Q: The target is the bacterial UPF0235 protein GX595_14800, or possibly one domain of it: MAVHAEGTVLCLRLQPRARQTAVVGMVGERLKIAVQAPPVDGKANAELCRFLAEKAGVPRSAVCILQGETGRDKRVLVRGCDPATLRRHLGV

The starting nanobody is: QVQLQESGGGLVQPGGSLRLSCAASGDTSNIKYMGWYRQAPGHQRELVAVKYSNGGTKYTESVKGRFTISRDNARKMVYLQMNSLKPEDTAVYYCNALKTKRVGDDGVNYMYWGQGTQVTVSS

Folding the sequences together gives this model.
Amino acid sequence: MAVHAEGTVLCLRLQPRARQTAVVGMVGERLKIAVQAPPVDGKANAELCRFLAEKAGVPRSAVCILQGETGRDKRVLVRGCDPATLRRHLGV
Amino acid sequence: QVQLQESGGGLVQPGGSLRLSCAASGDTSNIKYMGWYRQAPGHQRELVAVKYSNGGTKYTESVKGRFTISRDNARKMVYLQMNSLKPEDTAVYYCNALKTKRVGDDGVNYMYWGQGTQVTVSS
């Protein structure tokens, strides 16, 4: 469920335990993102949010997980960054 | 996880009033705010009102003076009193909560949503 008045919502597939945090490509209609973090105690989620904030040029507090707290399929809000700008910075 | 359940929606004539309720259950620790958003068909979901855990409030301009948000922290309830309702207030109203979970020295923000309750203002 999107909060579209305040930013961009991304539909993601998360790949934990990667050697480097990076955009991998598409899996269906989801953007696959690898993260350098284990999938425990919210560590993968924290690394994902750090990466998205960095790419969007926004503070960590502007990134919020909307769905998929415990799963690999997630919807994430990035406030303060329009969709076109975020796509460009993620290379998609 | 936080579960949110709305109630109190319905059909009302212009100028009428409704009170929406939202109950939070599950892991309700560290909720930074609870509030209400609304979405009319063909429109973006928009903020209506927020009640912060420190007592502060925020309202979208179109409802200021007509809607009042309140919160019962002990019962994990948030309420929206809607007075002087207008046809443009017609929408599905969603309860919302933002929670921060600590991960080491970091925090991750999670947003939780209810299923929505329909409010229709029509003669």

A: All the structures and binding effects that follow are computed by a model, not measured.

Q: Numbering each chain sequentially, what does the binder change Leu98Trp do?

A: Leu98, in CDR3, only grazes the target's Cys64 and Arg79. The change is computed to be about neutral, so the starting design remains the running best. Tryptophan rests against Cys64 and binder Tyr112 against target Glu69, while binder Asn109 loses its hydrogen bond to the backbone of target Ser61. The gains and the loss may cancel, or may all matter little.

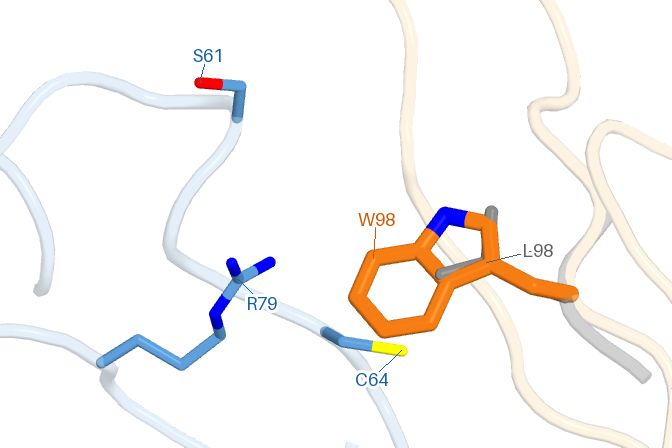
Leu98Trp is shown with the old side chain in gray, the new one in orange, and target Ser61, Cys64 and Arg79 in blue. The close-ups each come from a single predicted structure, whose polar contacts are dashed; the discussion ignores those that don't recur across predictions.

Q: What about Lys101Asn, also in CDR3?

A: Lys101 forms a salt bridge with target Glu69. Replacing it is expected to reduce affinity. Asparagine hardly reaches the glutamate, and binder Val108 loses contact with target Ile65. A short, neutral side chain probably cannot stand in for a long, positive one here.

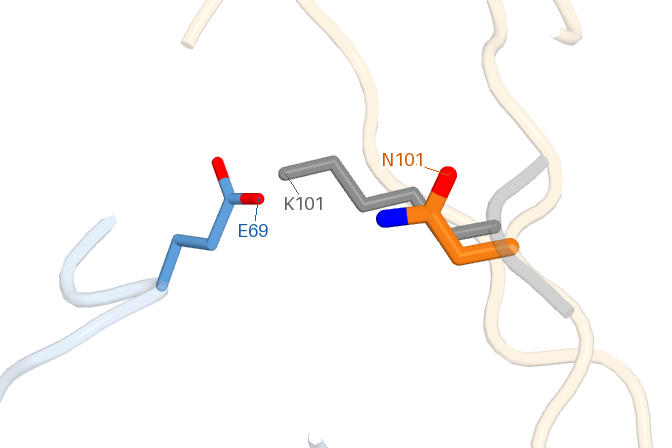
Lys101Asn is shown beside target Glu69.

Q: How does Asn109Gln + Tyr110Asn fare?

A: In CDR3, Asn109 bonds to the target's Ser61 backbone, lies against Cys64 and pairs backbone to backbone with Ile65. Tyr110 hydrogen-bonds to target Asn45 and leans on Ile65 and Glu69. This design is far less likely to bind, by the model. It has no reliable predicted placement, so its contacts are unknown, and neither change can be blamed alone.

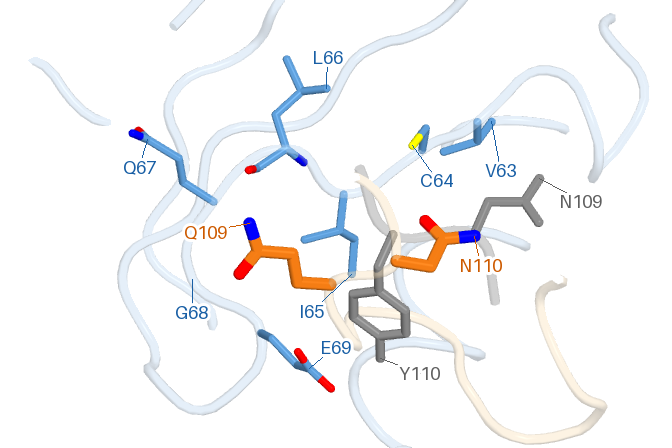
Asn109Gln + Tyr110Asn is laid onto the earlier design's pose, beside target Val63 through Glu69.

Q: And Val108Leu, just before those two?

A: Val108 nestles against the target's helical Asn45 and Ala46 and its strand residue Ile65. Leucine is computed to be unfavorable. The model settles on no convincing complex. Both side chains are hydrophobic, so the trouble may be leucine's greater length or different branching.

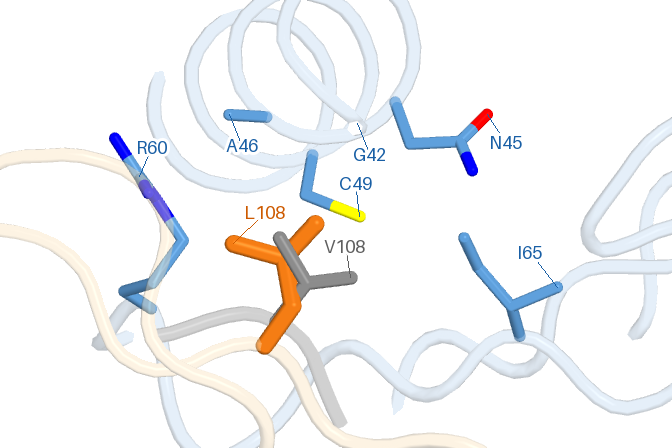
Val108Leu is shown among target residues including Asn45, Ala46, Cys49 and Ile65.

Q: What happens with Tyr33Glu in CDR1?

A: Tyr33 makes only glancing contact with target Arg79. The change is expected to enhance affinity, and this design becomes the running best. Glutamate forms a salt bridge with Arg79, so the gain probably comes from giving that positive charge a negative partner.

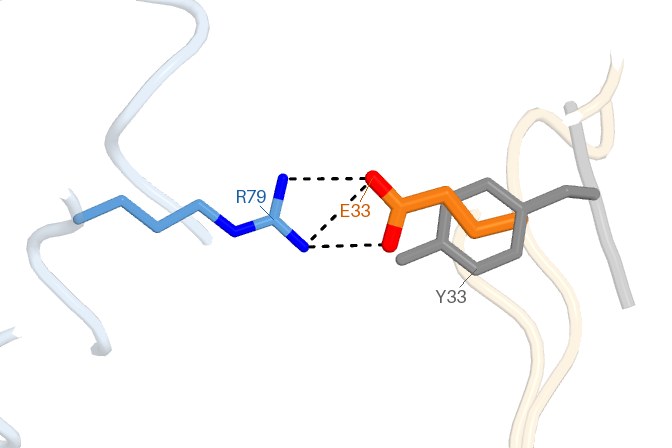
Tyr33Glu is shown next to target Arg79.

Q: With Glu33 carried forward, what does Asn109Val do?

A: Asn109 touches target Cys64 and bonds to the backbones of Ser61 and Ile65. By the model, valine makes the design less likely to bind. It keeps the Cys64 contact and the Ile65 pairing, but its nonpolar side chain cannot bond to Ser61. That is an incomplete explanation, since Leu98Trp loses the same bond with no net cost.

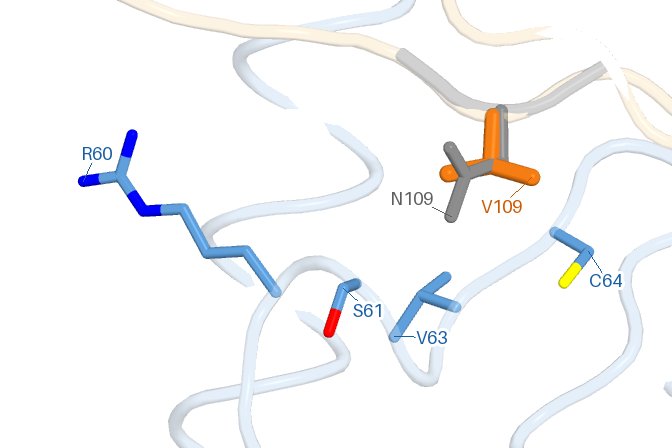
Asn109Val appears with target Arg60, Ser61, Val63 and Cys64.

Q: How does Val108His compare?

A: Valine occupies the spot between target Asn45, Ala46 and Ile65. Histidine there is computed to be strongly unfavorable, and no dependable arrangement of the two proteins emerges. It is larger and more polar than valine, which, together with the leucine result, suggests a tight site suited to a compact nonpolar group.

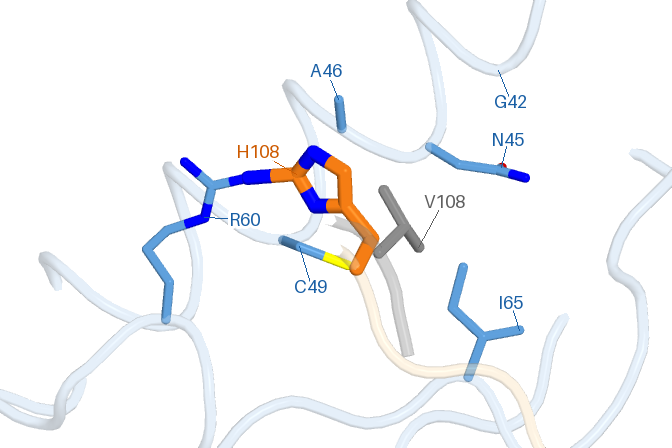
Val108His is drawn with nearby target residues, including Asn45, Ala46 and Ile65.

Q: What comes of Leu98His + Tyr112Phe?

A: Leu98 brushes target Cys64 and Arg79, while Tyr112, late in CDR3, hydrogen-bonds to target Glu69. The pair is expected to reduce affinity sharply. Histidine finds no lasting contact, phenylalanine lacks the hydroxyl and only skims Glu69, and binder Glu33 loses its salt bridge to Arg79. Losing that bridge may contribute, but the effects of the two changes cannot be separated.

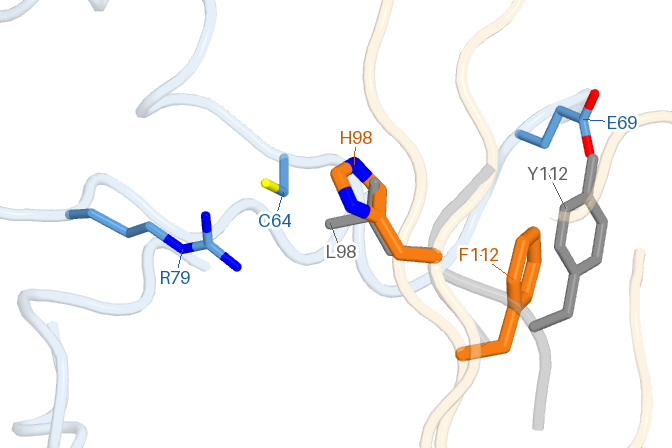
Leu98His + Tyr112Phe is shown with target Cys64, Glu69 and Arg79.

Q: And Val108Pro + Tyr112Phe?

A: Val108 sits against target Asn45, Ala46 and Ile65, and Tyr112 bonds to Glu69. The model rates this design much less likely to bind. Proline keeps Asn45 and Ala46 but not Ile65, and phenylalanine has no stable partner. Binder Asp106 gains a backbone hydrogen bond to target Arg60, but binder Val103 comes away from target Gly42, Lys43 and Ala46. Proline's rigid backbone may reshape the loop, though this design does not isolate it.

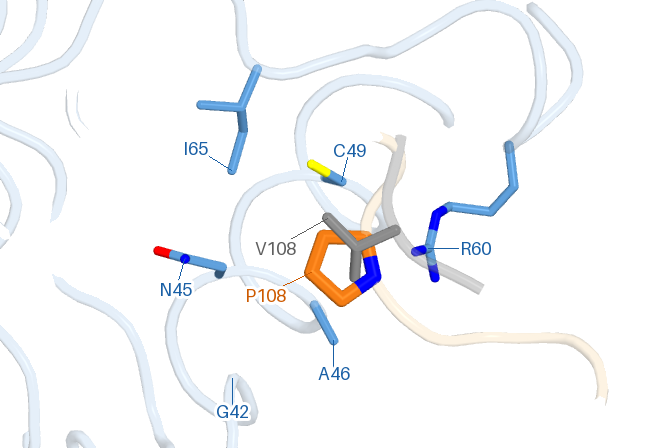
Val108Pro is shown with target Gly42, Asn45, Ala46, Cys49, Arg60 and Ile65.

Q: What is the effect of Asp106Ala?

A: Asp106, in CDR3, makes a salt bridge with target Arg60. Predicted affinity is about unchanged, and the running best stays. Alanine scarcely meets Arg60, and binder Val108 slips off target Ile65. The bridge may be worth little, as often happens when water competes for both charges.

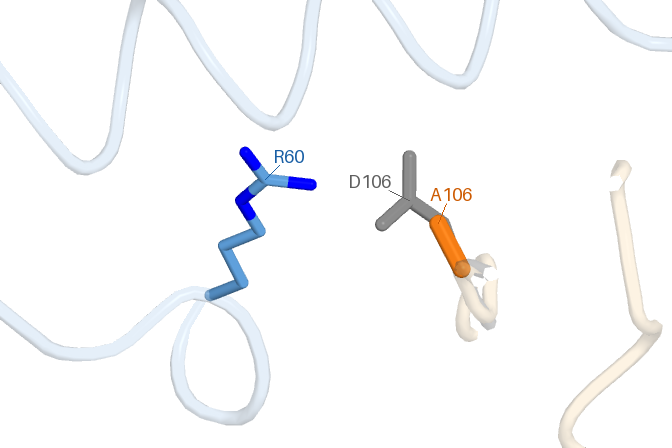
Asp106Ala is shown beside target Arg60.

Q: What about Arg102Lys?

A: This CDR3 arginine has no consistent contact with the target. The change is computed to be roughly neutral and is not kept. Lysine finds no partner either and carries the same charge, so the target probably sees little difference.

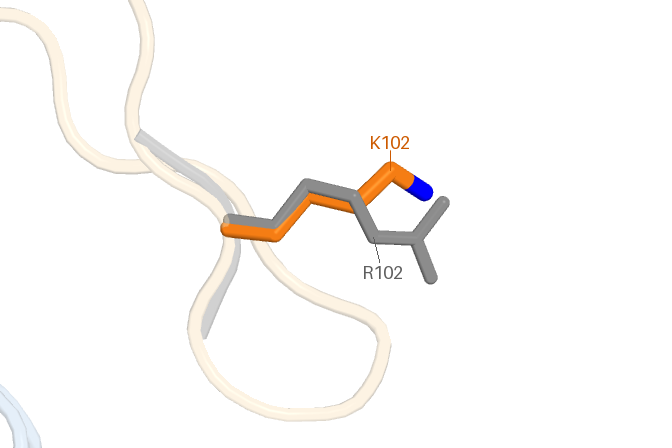
Arg102Lys is shown with no target residue near enough to draw.

Q: How does Tyr52Phe + Tyr110Val turn out?

A: Tyr52, in CDR2, lightly touches target Glu6, while Tyr110 bonds to target Asn45 and lies on Ile65 and Glu69. By the model, this design is about as likely to bind as the running best, which stands. Phe52 has no persistent contact, and Val110 keeps only Glu69. The contacts do not explain why these losses are tolerated.

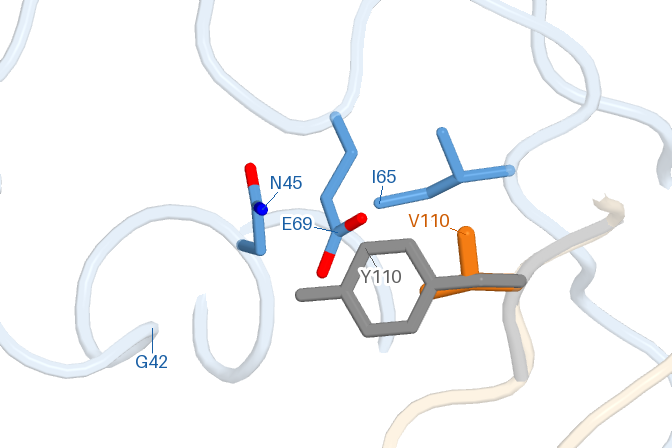
Tyr110Val appears with target Gly42, Asn45, Ile65 and Glu69.

Q: What does Tyr110Trp do?

A: It replaces the same tyrosine, with its ring against target Ile65 and Glu69 and its bond to Asn45. Tryptophan is expected to reduce affinity greatly. The model cannot place the binder with confidence. Perhaps the double ring is too bulky for a space that accepts tyrosine or valine.

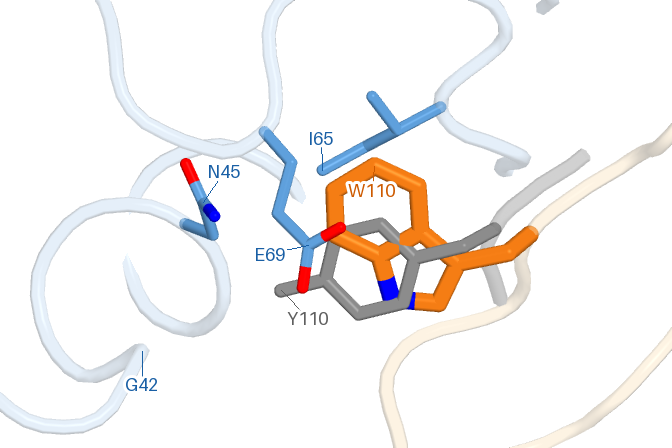
Tyr110Trp is drawn among target Gly42, Asn45, Ile65 and Glu69.

Q: And Tyr110Arg?

A: Again the starting contacts are target Asn45, Ile65 and Glu69. Arginine is computed to be highly unfavorable and yields no trustworthy complex. Although Glu69 offers an opposite charge, a long, charged side chain may be poorly suited to lying beside hydrophobic Ile65.

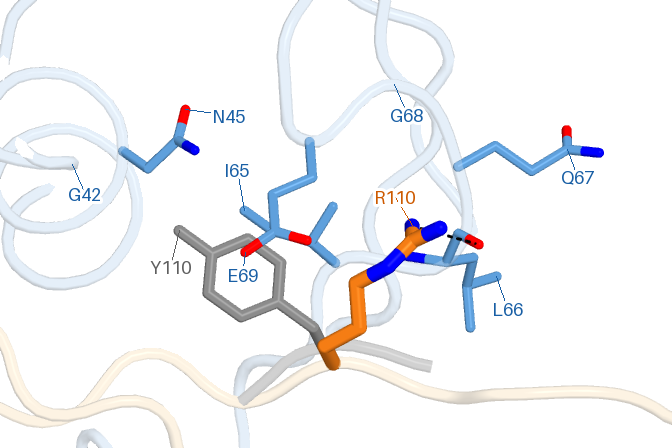
Tyr110Arg is shown with target Gly42, Asn45 and Ile65 through Glu69.

Q: What happens with Tyr110Asn + Met111Asp?

A: Tyr110 spans target Asn45, Ile65 and Glu69. Its neighbor Met111 lies against target Cys64 and Leu66 and pairs its backbone with Ile65. Binding becomes far less likely, by the model, with no credible docking from which to read contacts. Two short, polar side chains may give up nonpolar packing, and aspartate tends to disfavor strand pairing, but each change's share is unknown.

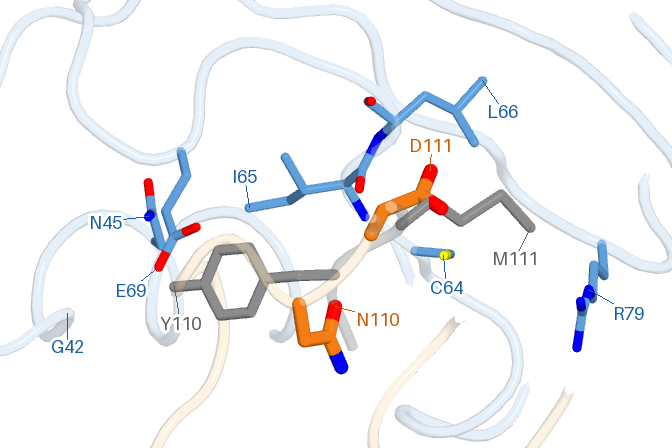
Tyr110Asn + Met111Asp is laid onto the earlier design's pose, near target residues including Asn45, Cys64, Ile65, Leu66 and Glu69.

Q: What about Thr100Leu + Tyr112Phe?

A: Thr100, in CDR3, has no regular contact with the target, and Tyr112 hydrogen-bonds to target Glu69. The pair is computed to be favorable, and both changes join the running best. Leucine has no regular contact either, and phenylalanine only grazes Glu69, so the contacts do not account for the gain. Neither change can take the credit alone, but the Tyr112 hydrogen bond appears dispensable here.

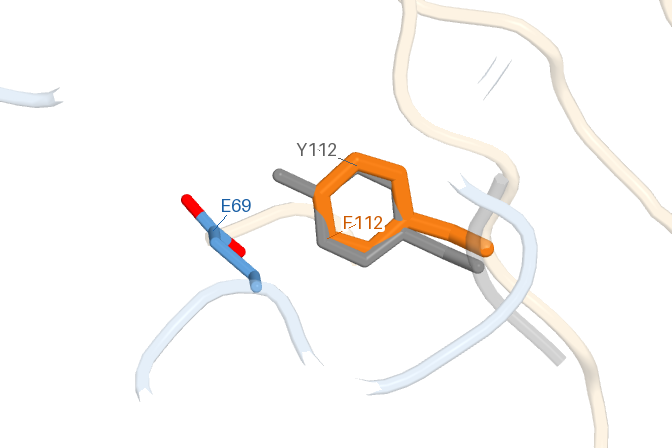
Tyr112Phe is shown beside target Glu69.

Q: How does Lys58Phe fare?

A: Lys58, in CDR2, only just reaches target Glu6. This change is expected to enhance affinity and is carried forward. Phenylalanine settles against target Ala5, so the likely benefit is nonpolar packing in place of a charge that had no firm partner.

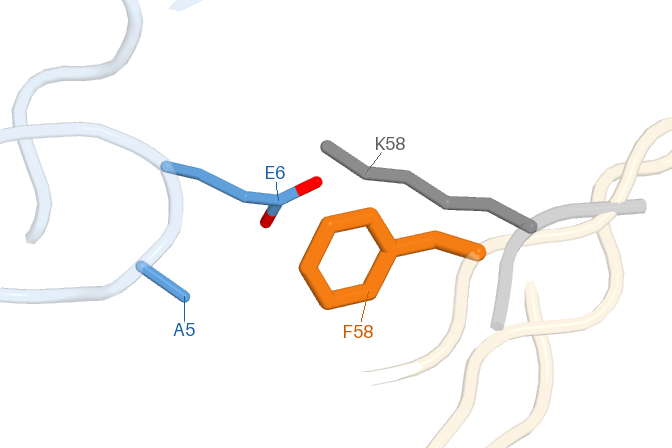
Lys58Phe is shown with target Ala5 and Glu6.

Q: Which design is best overall?

A: It carries Tyr33Glu + Lys58Phe + Thr100Leu + Tyr112Phe. By the model, it is far more likely to bind than the start, and its interface is predicted with confidence. Its sequence is: QVQLQESGGGLVQPGGSLRLSCAASGDTSNIKEMGWYRQAPGHQRELVAVKYSNGGTFYTESVKGRFTISRDNARKMVYLQMNSLKPEDTAVYYCNALKLKRVGDDGVNYMFWGQGTQVTVSS

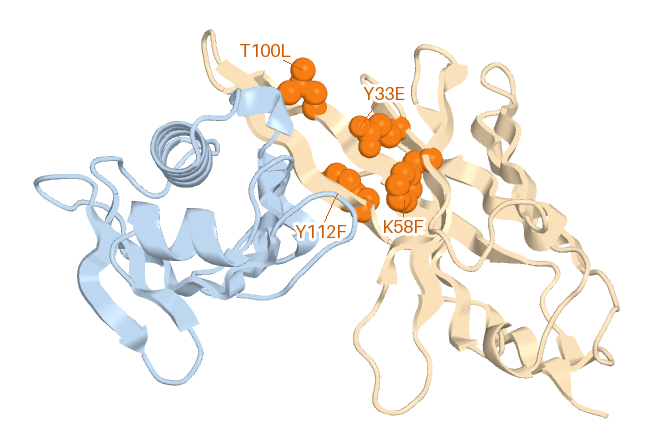
The whole final complex is shown with the target in pale blue, the binder in pale orange and the side chains that differ from the start as orange spheres.

Q: What does this target want from a binder?

A: The predictions favor a CDR3 that pairs its backbone with target Ile65 through binder Asn109 and Met111, which also rest on target Cys64 and Leu66, respectively. Compact, nonpolar Val103 and Val108 cover the target surface around Ala46. Binder Tyr110 links target Asn45, Ile65 and Glu69, though valine is tolerated there alongside Tyr52Phe.

They also favor opposite charges at two sites: binder Lys101 for target Glu69, and binder Glu33 for target Arg79. The bridge from binder Asp106 to target Arg60 seems optional. Near the target's N-terminus, Ala5 suits a nonpolar partner such as Phe58, with binder Tyr37, Leu47 and Tyr52 adding contacts along His4 to Glu6. Binder Leu100 and Phe112 are favored as a pair, for unclear reasons.

In the binder, the predictions argue against larger side chains at 108, valine at 109, tryptophan or arginine at 110, and asparagine at 101. They also disfavor the combinations that put histidine at 98, proline at 108, or short polar residues at 110 and 111.